# Designing a minibinder against a metal-sensitive transcriptional repressor

Our target is a metal-sensitive transcriptional repressor from Eubacteriales.

Here is its sequence: MAEHAEAAKPDAAEKKAEHKEGKPCCCHKKKERSEKEYKDLIHRLNRIEGQIRGIRNMVEQDAYCPDILIQVAAANAALNSFNKVLLGNHLRTCVANDIREGHDETIDELLKVLQRLMK

And here is our starting minibinder, 86 residues long: SQRLLEAMKALYYYFVRQQLADDPEAFEKMMSKDLKTEKDVLDAYEESAQKVNKIFDNKSEDDQPLYKDFAELFEAFKEVYDRNNQ

Here is the predicted structure of the unmutated complex.
Amino acid sequence: MAEHAEAAKPDAAEKKAEHKEGKPCCCHKKKERSEKEYKDLIHRLNRIEGQIRGIRNMVEQDAYCPDILIQVAAANAALNSFNKVLLGNHLRTCVANDIREGHDETIDELLKVLQRLMK
Amino acid sequence: SQRLLEAMKALYYYFVRQQLADDPEAFEKMMSKDLKTEKDVLDAYEESAQKVNKIFDNKSEDDQPLYKDFAELFEAFKEVYDRNNQ
């Protein structure tokens, strides 16, 4: 049975990397992002990591507070951009297909995500 | 269903917030729509999408993919609506 995966990542290796679709809904576990989409998401995260490290360095150097806040705003914008891409890919693929096939069980999940993003 | 309508409305409002925030007059108009049915949401989405097209040159590069993704999504909503209401 599934390990609840709080085991985080190493447990995935113990489970022999089986990508089972546990659910009847066809798009809950998109088998694989296109390689292009995957690489874009990772590049965006890499840039955000660099932004966070830059902010940390500014704090350590006692940089002028408004200058730090501008960089924080840029990092927030980059995260929001990442969220738009990730959500859009999900809407275009999994959600659109679920709607066409009348699979309503994903709607509650979508509503929860949207509520958090609109805060 | 009622849950479908709720999801369509939430997606519509998210779209409007992401795409029309820089046009206060259009934003207020589209956020004030009285959305009681699935058709109301489909009609409002089409109107908002047309407004976004008129100001598209002012959108950031990141907003262009979102616009296209929503067009695909609302096409799916429209297909189901048409199927259920012929």
């Amino acid at each position: 049975m599934a390990e609840h995966a709080e085991a985080a990542k190493p447990d995935a290796a113990e489970k022999k990397a089986e990508h089972k679709e546990g659910k009847p809904c066809c798009c809950h576990k998109k088998k694989e992002r296109s390689e292009k989409e995957y690489k874009d998401l990772i590049h965006r995260l890499n840039r955000i990591e660099g932004q966070i490290r830059g902010i940390r360095n500014m704090v350590e150097q006692d940089a002028y507070c408004p200058d730090i806040l501008i960089q924080v705003a840029a990092a927030n914008a980059a995260l929001n951009s990442f969220n738009k891409v990730l959500l859009g890919n999900h809407l275009r693929t999994c959600v659109a297909n679920d709607i066409r096939e009348g699979h309503d069980e994903t709607i509650d999940e979508l509503l929860k995500v949207l509520q958090r993003l609109m805060k | 269903s009622q849950r479908l309508l709720e999801a369509m409305k939430a997606l519509y409002y998210y779209f409007v917030r992401q795409q029309l925030a820089d046009d206060p007059e259009a934003f207020e108009k589209m956020m004030s729509k009285d959305l009681k049915t699935e058709k109301d949401v489909l009609d409002a989405y089409e109107e908002s999408a047309q407004k976004v097209n008129k100001i598209f040159d002012n959108k950031s590069e990141d907003d262009q993919p979102l616009y296209k993704d929503f067009a695909e999504l609302f096409e799916a909503f429209k297909e189901v609506y048409d199927r259920n209401n012929q």

Every structure and every shift in binding we discuss comes from computation, not measurement.

## Helix 4 along the target's Gly88 to Arg100

We begin with two replacements in binder helix 4, P65Q and E72L. With the starting design as the baseline, they greatly raise predicted affinity. Binder Leu72 lies against target Arg92, as the glutamate did, and binder Gln65 grazes that arginine where proline had no lasting contact. Elsewhere, binder Gln18 gains a hydrogen bond to target Asn80.

Removing a proline may steady the helix, but we cannot divide the credit. This design becomes the parent, the best so far, on which we build.

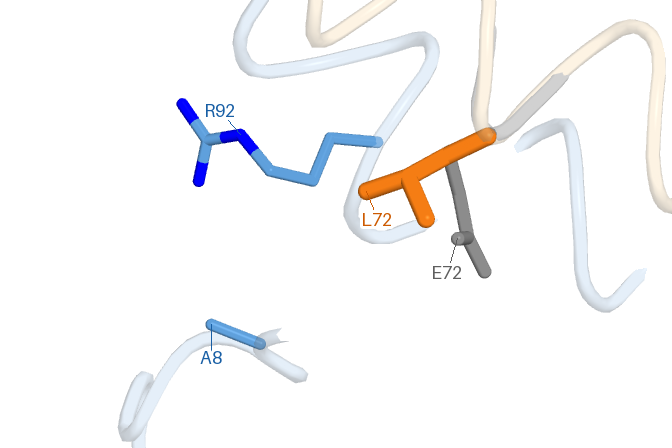
E72L near target Arg92 and Ala8, with the old binder laid onto the new pose, the old side chain gray, the new one orange and target residues blue. These views use one predicted model apiece and draw its polar contacts as dashes; a bond that most other predictions lack is treated as absent in the text.

If we give the parent D69F and E75F, it will likely bind far worse. Binder Asp69 sits against target Gly88 and forms a salt bridge with target Arg92, while binder Glu75 only brushes target Arg100. The variant cannot be placed reliably on the target, so we have no new contacts to read. Trading acids for bulky rings beside arginines is a plausible cause. We keep the parent.

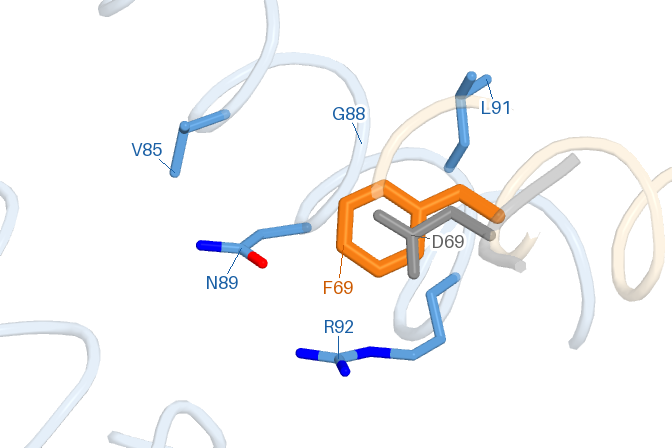
D69F, with target Gly88, Leu91 and Arg92.

Now we look at L73V, and the predicted call is enhanced binding. Binder Leu73 rests on target Leu91; valine keeps that contact and adds target Val95. Nearby, binder Ala76 picks up target Ile99, while binder Leu72 eases off target Arg92. Perhaps the helix now fits this hydrophobic patch more snugly. We carry Val73 forward.

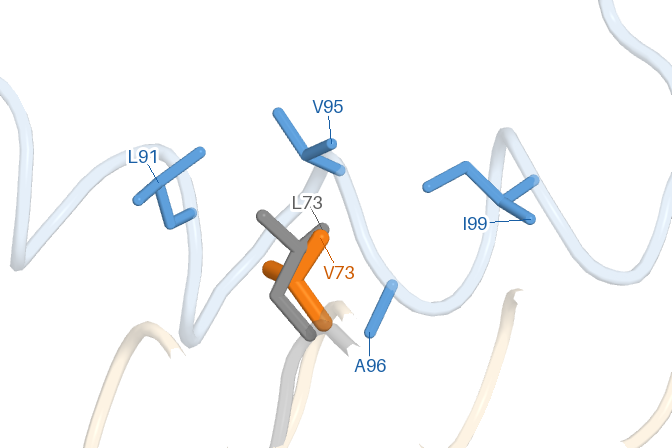
L73V among target Leu91, Val95, Ala96 and Ile99.

## Helix 1 and the polar contacts of helix 4

A note on A7M with D62E: the pair weakens predicted affinity. In helix 1, binder Ala7 hardly reaches the target, whereas methionine presses on target Ile99, Ile107 and Leu110. In helix 4, Glu62 keeps the aspartate's salt bridge to target Arg44 and adds a hydrogen bond to target Ser81.

But binder Leu11 loses target Leu91 and Leu110, and binder Tyr14 loses target Leu114. The methionine may wedge its neighbours away, though this round does not isolate it. The parent stays.

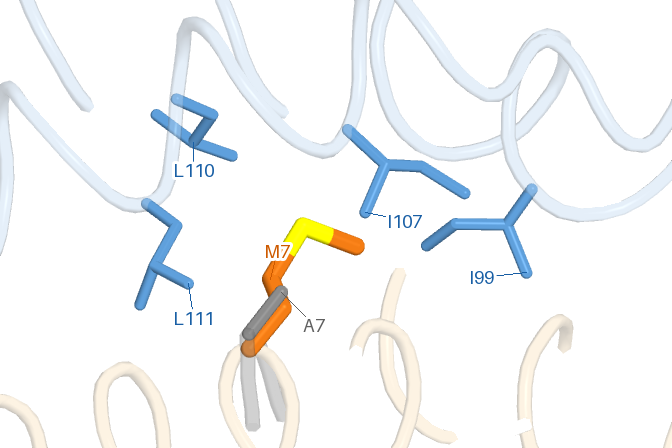
A7M, with target Ile99, Ile107, Leu110 and Leu111.

Against the parent, R3H keeps predicted affinity about at baseline. Binder Arg3, near the start of helix 1, leans on target Asp108. Histidine does too, and forms a hydrogen bond with it, so either polar side chain seems to suit this acidic spot. We stay with arginine.

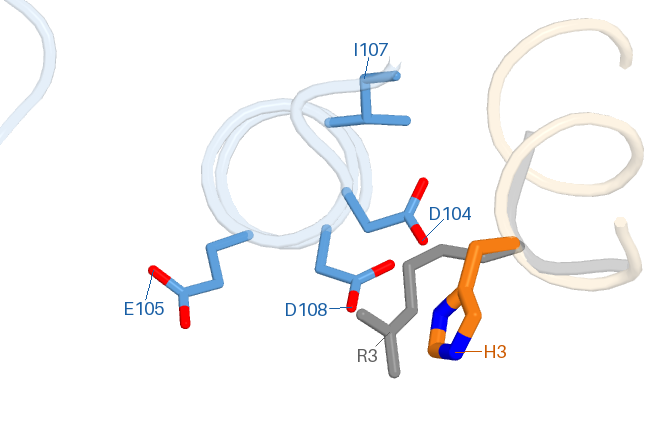
R3H beside target Asp104, Glu105, Ile107 and Asp108.

Give the binder Q65E and R83K, and it will likely bind much as before. Position 65 gives up its faint touch on target Arg92. Binder Arg83 donates a hydrogen bond to the backbone of target Arg100, while lysine finds no stable partner. Meanwhile, binder Leu72 regains target Arg92. The lost contacts appear dispensable, but neither replacement is kept.

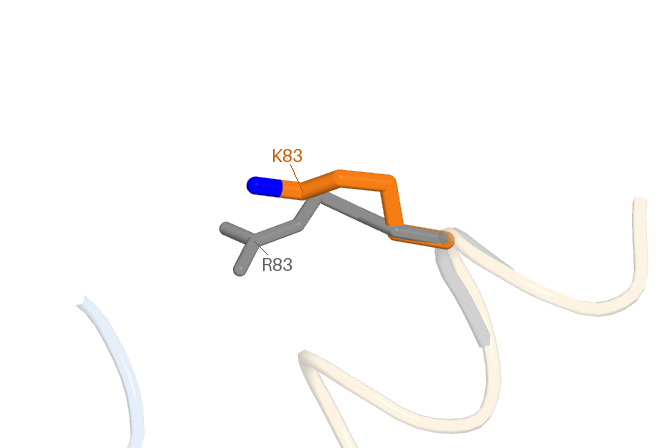
R83K, with the old binder laid onto the new pose and no target residue near enough to draw.

We turn to A10Y with D69S, where the prediction is essentially no effect on binding. Binder Ala10 touches target Leu114; tyrosine also spreads over target Leu111, Gln115 and Met118. Binder Ser69 gives up the salt bridge to target Arg92 and hydrogen-bonds to the backbone of target Gly88. Binder Leu11 and Tyr14 lose target Leu110 and Leu114, respectively. Gains and losses may cancel, or both replacements may be neutral. The parent stands.

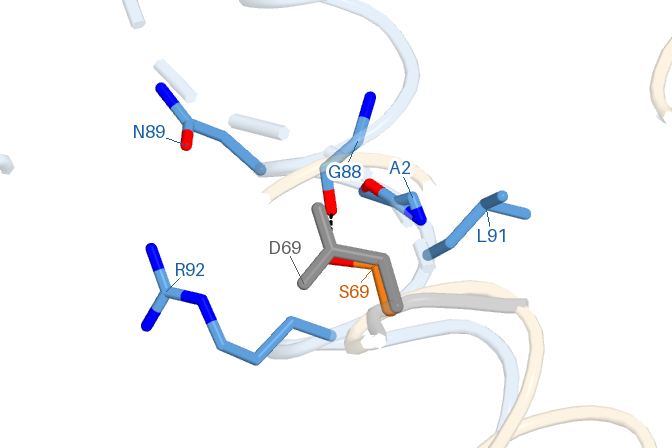
D69S, with target Gly88, Asn89, Leu91 and Arg92.

## The hydrophobic surface around target Leu91 and Leu114

Consider L11I with V73M: together they sharply weaken predicted affinity. Binder Leu11 spans target Leu91, Leu110 and Leu114, and isoleucine lets go of Leu91. Binder Met73 holds target Leu91 but exchanges target Val95 for Ile99. Both positions remain hydrophobic, so shape is the likely issue, although this pair alone cannot tell us where. We keep neither.

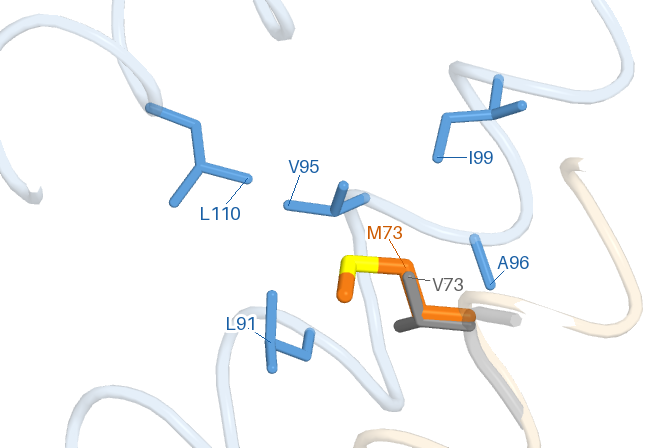
V73M, made alongside L11I, with target Leu91, Val95, Ile99 and Leu110.

With the parent as our baseline, Y14S lowers predicted affinity. Binder Tyr14 covers target Leu87, Leu114 and Met118, while serine only skims the leucines. Binder Arg17 also loses its hydrogen bond to the backbone of target Met118, and binder Leu11 loses target Leu91. New contacts along helix 4 apparently cannot make up for a broad ring on a nonpolar surface. Tyrosine stays.

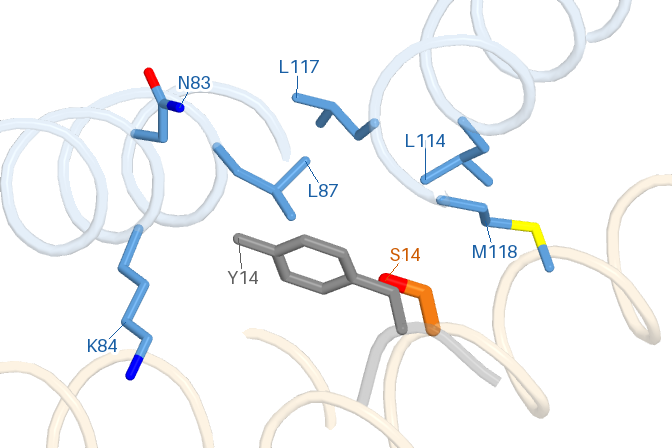
Y14S, with target Leu87, Leu114, Leu117 and Met118.

If the binder gets V73M alone, it will likely bind about as well as the parent. Methionine keeps valine's contacts with target Leu91 and Val95 and extends to Ala96 and Ile99, while binder Ala76 loses target Ile99. So small size is not required here. What valine and this methionine share, and leucine lacked, is contact with target Val95, which may be what matters. We retain valine.

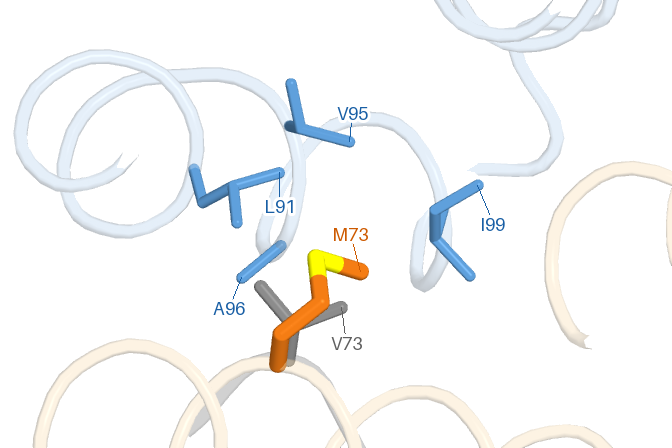
V73M alone, among target Leu91, Val95, Ala96 and Ile99.

## Around target Asp108, Arg44 and Arg100

Next we examine R3E with E79R, and the predicted call is greatly reduced binding. Binder Arg3 lay against target Asp108; now an acid faces an acid. Binder Glu79 formed a salt bridge with target Arg100; now arginine faces arginine. Repulsion is the natural inference, though we cannot say which reversal costs more. Both are dropped.

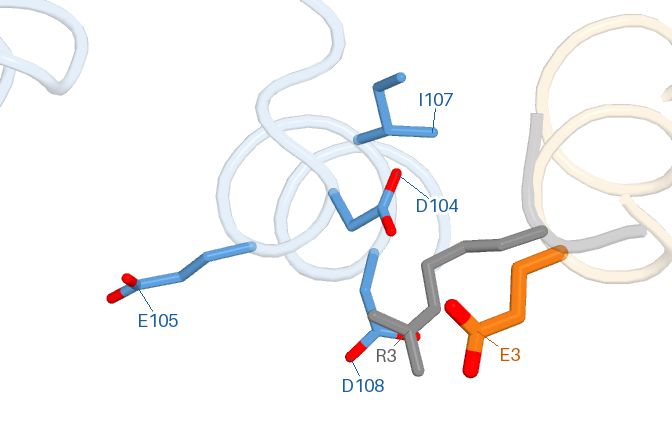
R3E beside target Asp104, Glu105 and Asp108.

As for D62E with L72D, this pair weakens modelled affinity. Binder Glu62 preserves the salt bridge to target Arg44 and adds a hydrogen bond and close contact with target Ser81. At binder position 72, leucine grazes target Arg92, Ala96 and Arg100, and aspartate no longer reaches Arg92. Binder Leu11 loses target Leu91.

These contacts offer no clear explanation. D62E has now appeared in two unfavorable pairs, which makes it suspect without proving it responsible. The parent is unchanged.

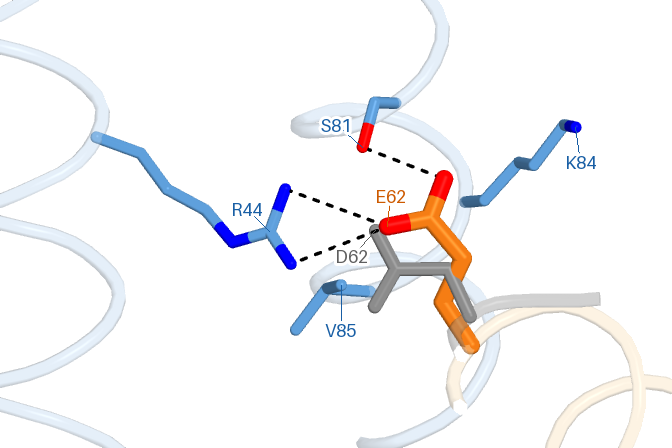
D62E, with target Arg44, Ser81, Lys84 and Val85.

Relative to the parent, A76F lowers predicted affinity by a wide margin. Binder Ala76 nestles against target Ala96, Ile99 and Arg100. Phenylalanine, for all its size, keeps only Ala96. Even a new salt bridge from binder Arg3 to target Asp104 does not compensate. The helices probably approach too closely here to admit a ring, and alanine stays.

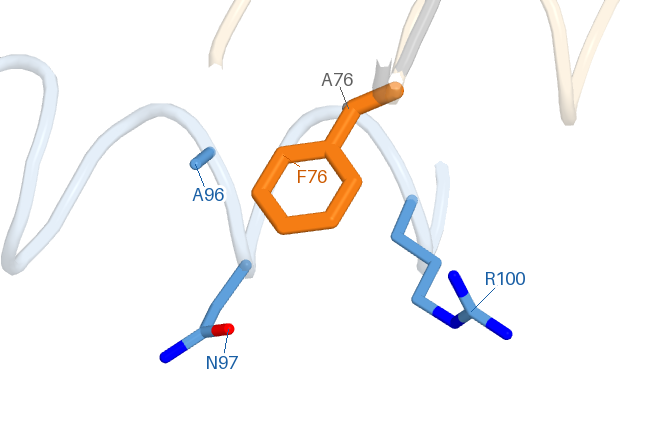
A76F near target Ala96, Asn97 and Arg100, with the old binder laid onto the new pose.

## Where helices 1 and 4 share the interface

Give the binder L11I by itself, and we expect it to bind worse. Leucine reaches target Leu91, Leu110 and Leu114; isoleucine holds only Leu110. Binder Glu6, Ala10 and Arg17 lose contacts too, so branching close to the backbone may disturb how helix 1 sits.

The predicted loss was larger alongside V73M, itself neutral, which suggests those two replacements interact. We keep leucine.

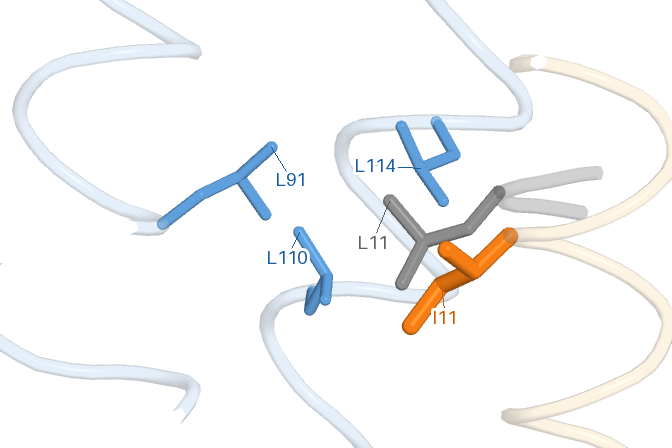
L11I, with target Leu91, Leu110 and Leu114.

This round looks at Y13I with L66Q, and the prediction is reduced binding. Binder Ile13 settles on target Met118, which tyrosine only brushed, and binder Gln66 lies along target Lys84, as leucine did. Elsewhere, binder Leu11 loses target Leu91, and binder Gln18 slips off target Lys84. Glutamine may suit the lysine's hydrocarbon stem less well, but either replacement could be responsible. Neither goes forward.

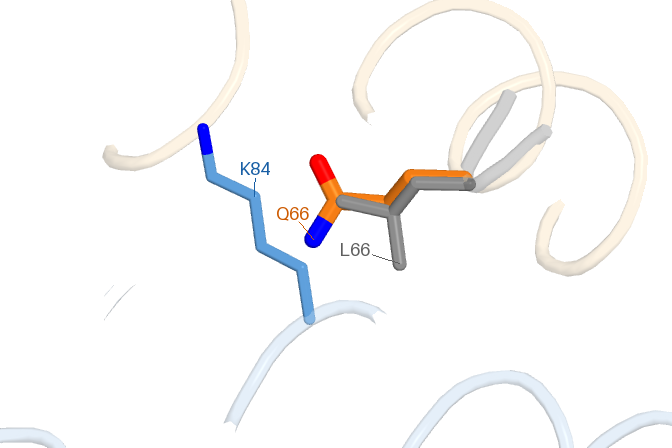
L66Q beside target Lys84.

A word on E6M with F70I: the pair improves predicted affinity. Binder Met6 rests on target Leu111, as glutamate did, now offering a nonpolar partner. Binder Ile70 only just reaches target Leu91, where phenylalanine sat firmly. Binder Arg3 gains a salt bridge to target Asp104, and binder Leu72 and Val73 gain target Arg92 and Ala96, respectively.

Binder Leu11 loses target Leu91 and Leu110, so those contacts alone cannot explain the earlier setbacks. A better hydrophobic match or a resettled interface may be at work, and we carry both replacements forward.

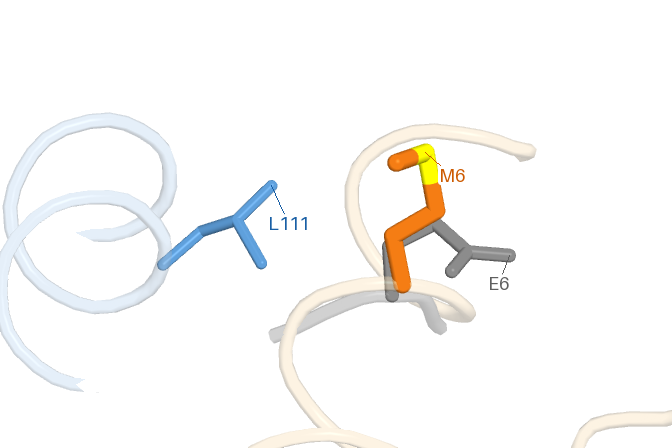
E6M beside target Leu111.

## The whole interface

That variant is our overall best. It carries E6M, P65Q, F70I, E72L and L73V, has a confidently modelled interface, and is predicted to bind far better than the start.

Here is its sequence: SQRLLMAMKALYYYFVRQQLADDPEAFEKMMSKDLKTEKDVLDAYEESAQKVNKIFDNKSEDDQQLYKDIALVFEAFKEVYDRNNQ

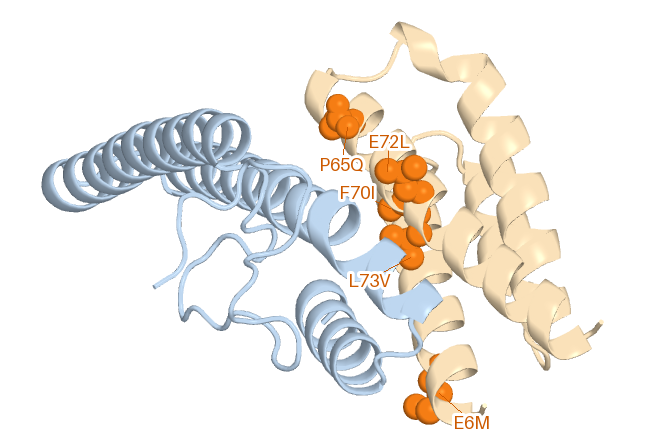
The whole final complex, with the target pale blue, the binder pale orange and side chains that differ from the start as orange spheres.

So what does this target want? On binder helix 1, the predictions favor leucine over isoleucine at 11, and a large side chain such as Tyr14 across target Leu87, Leu114 and Met118. On helix 4, they favor valine or methionine at 73, reaching target Leu91 and Val95, and a small residue at 76. Binder Phe77 and Val80 cover target Ile99, though neither is varied here. Binder Met6 with Ile70, and Gln65 with Leu72, are supported only as pairs.

Around that core, the predictions favor complementary polar groups: arginine or histidine at binder position 3 near target Asp108, and binder Asp62, Asp63, Asp69 and Glu79 facing target Arg44, Lys84, Arg92 and Arg100, respectively. Serine at 69 is tolerated, at least alongside Tyr10.

They argue against like charges facing the target at 3 and 79, phenylalanine at 76 or jointly at 69 and 75, and shrinking Tyr14 to serine. Above all, they favor side chains that fit the available space over those that simply reach more of the target.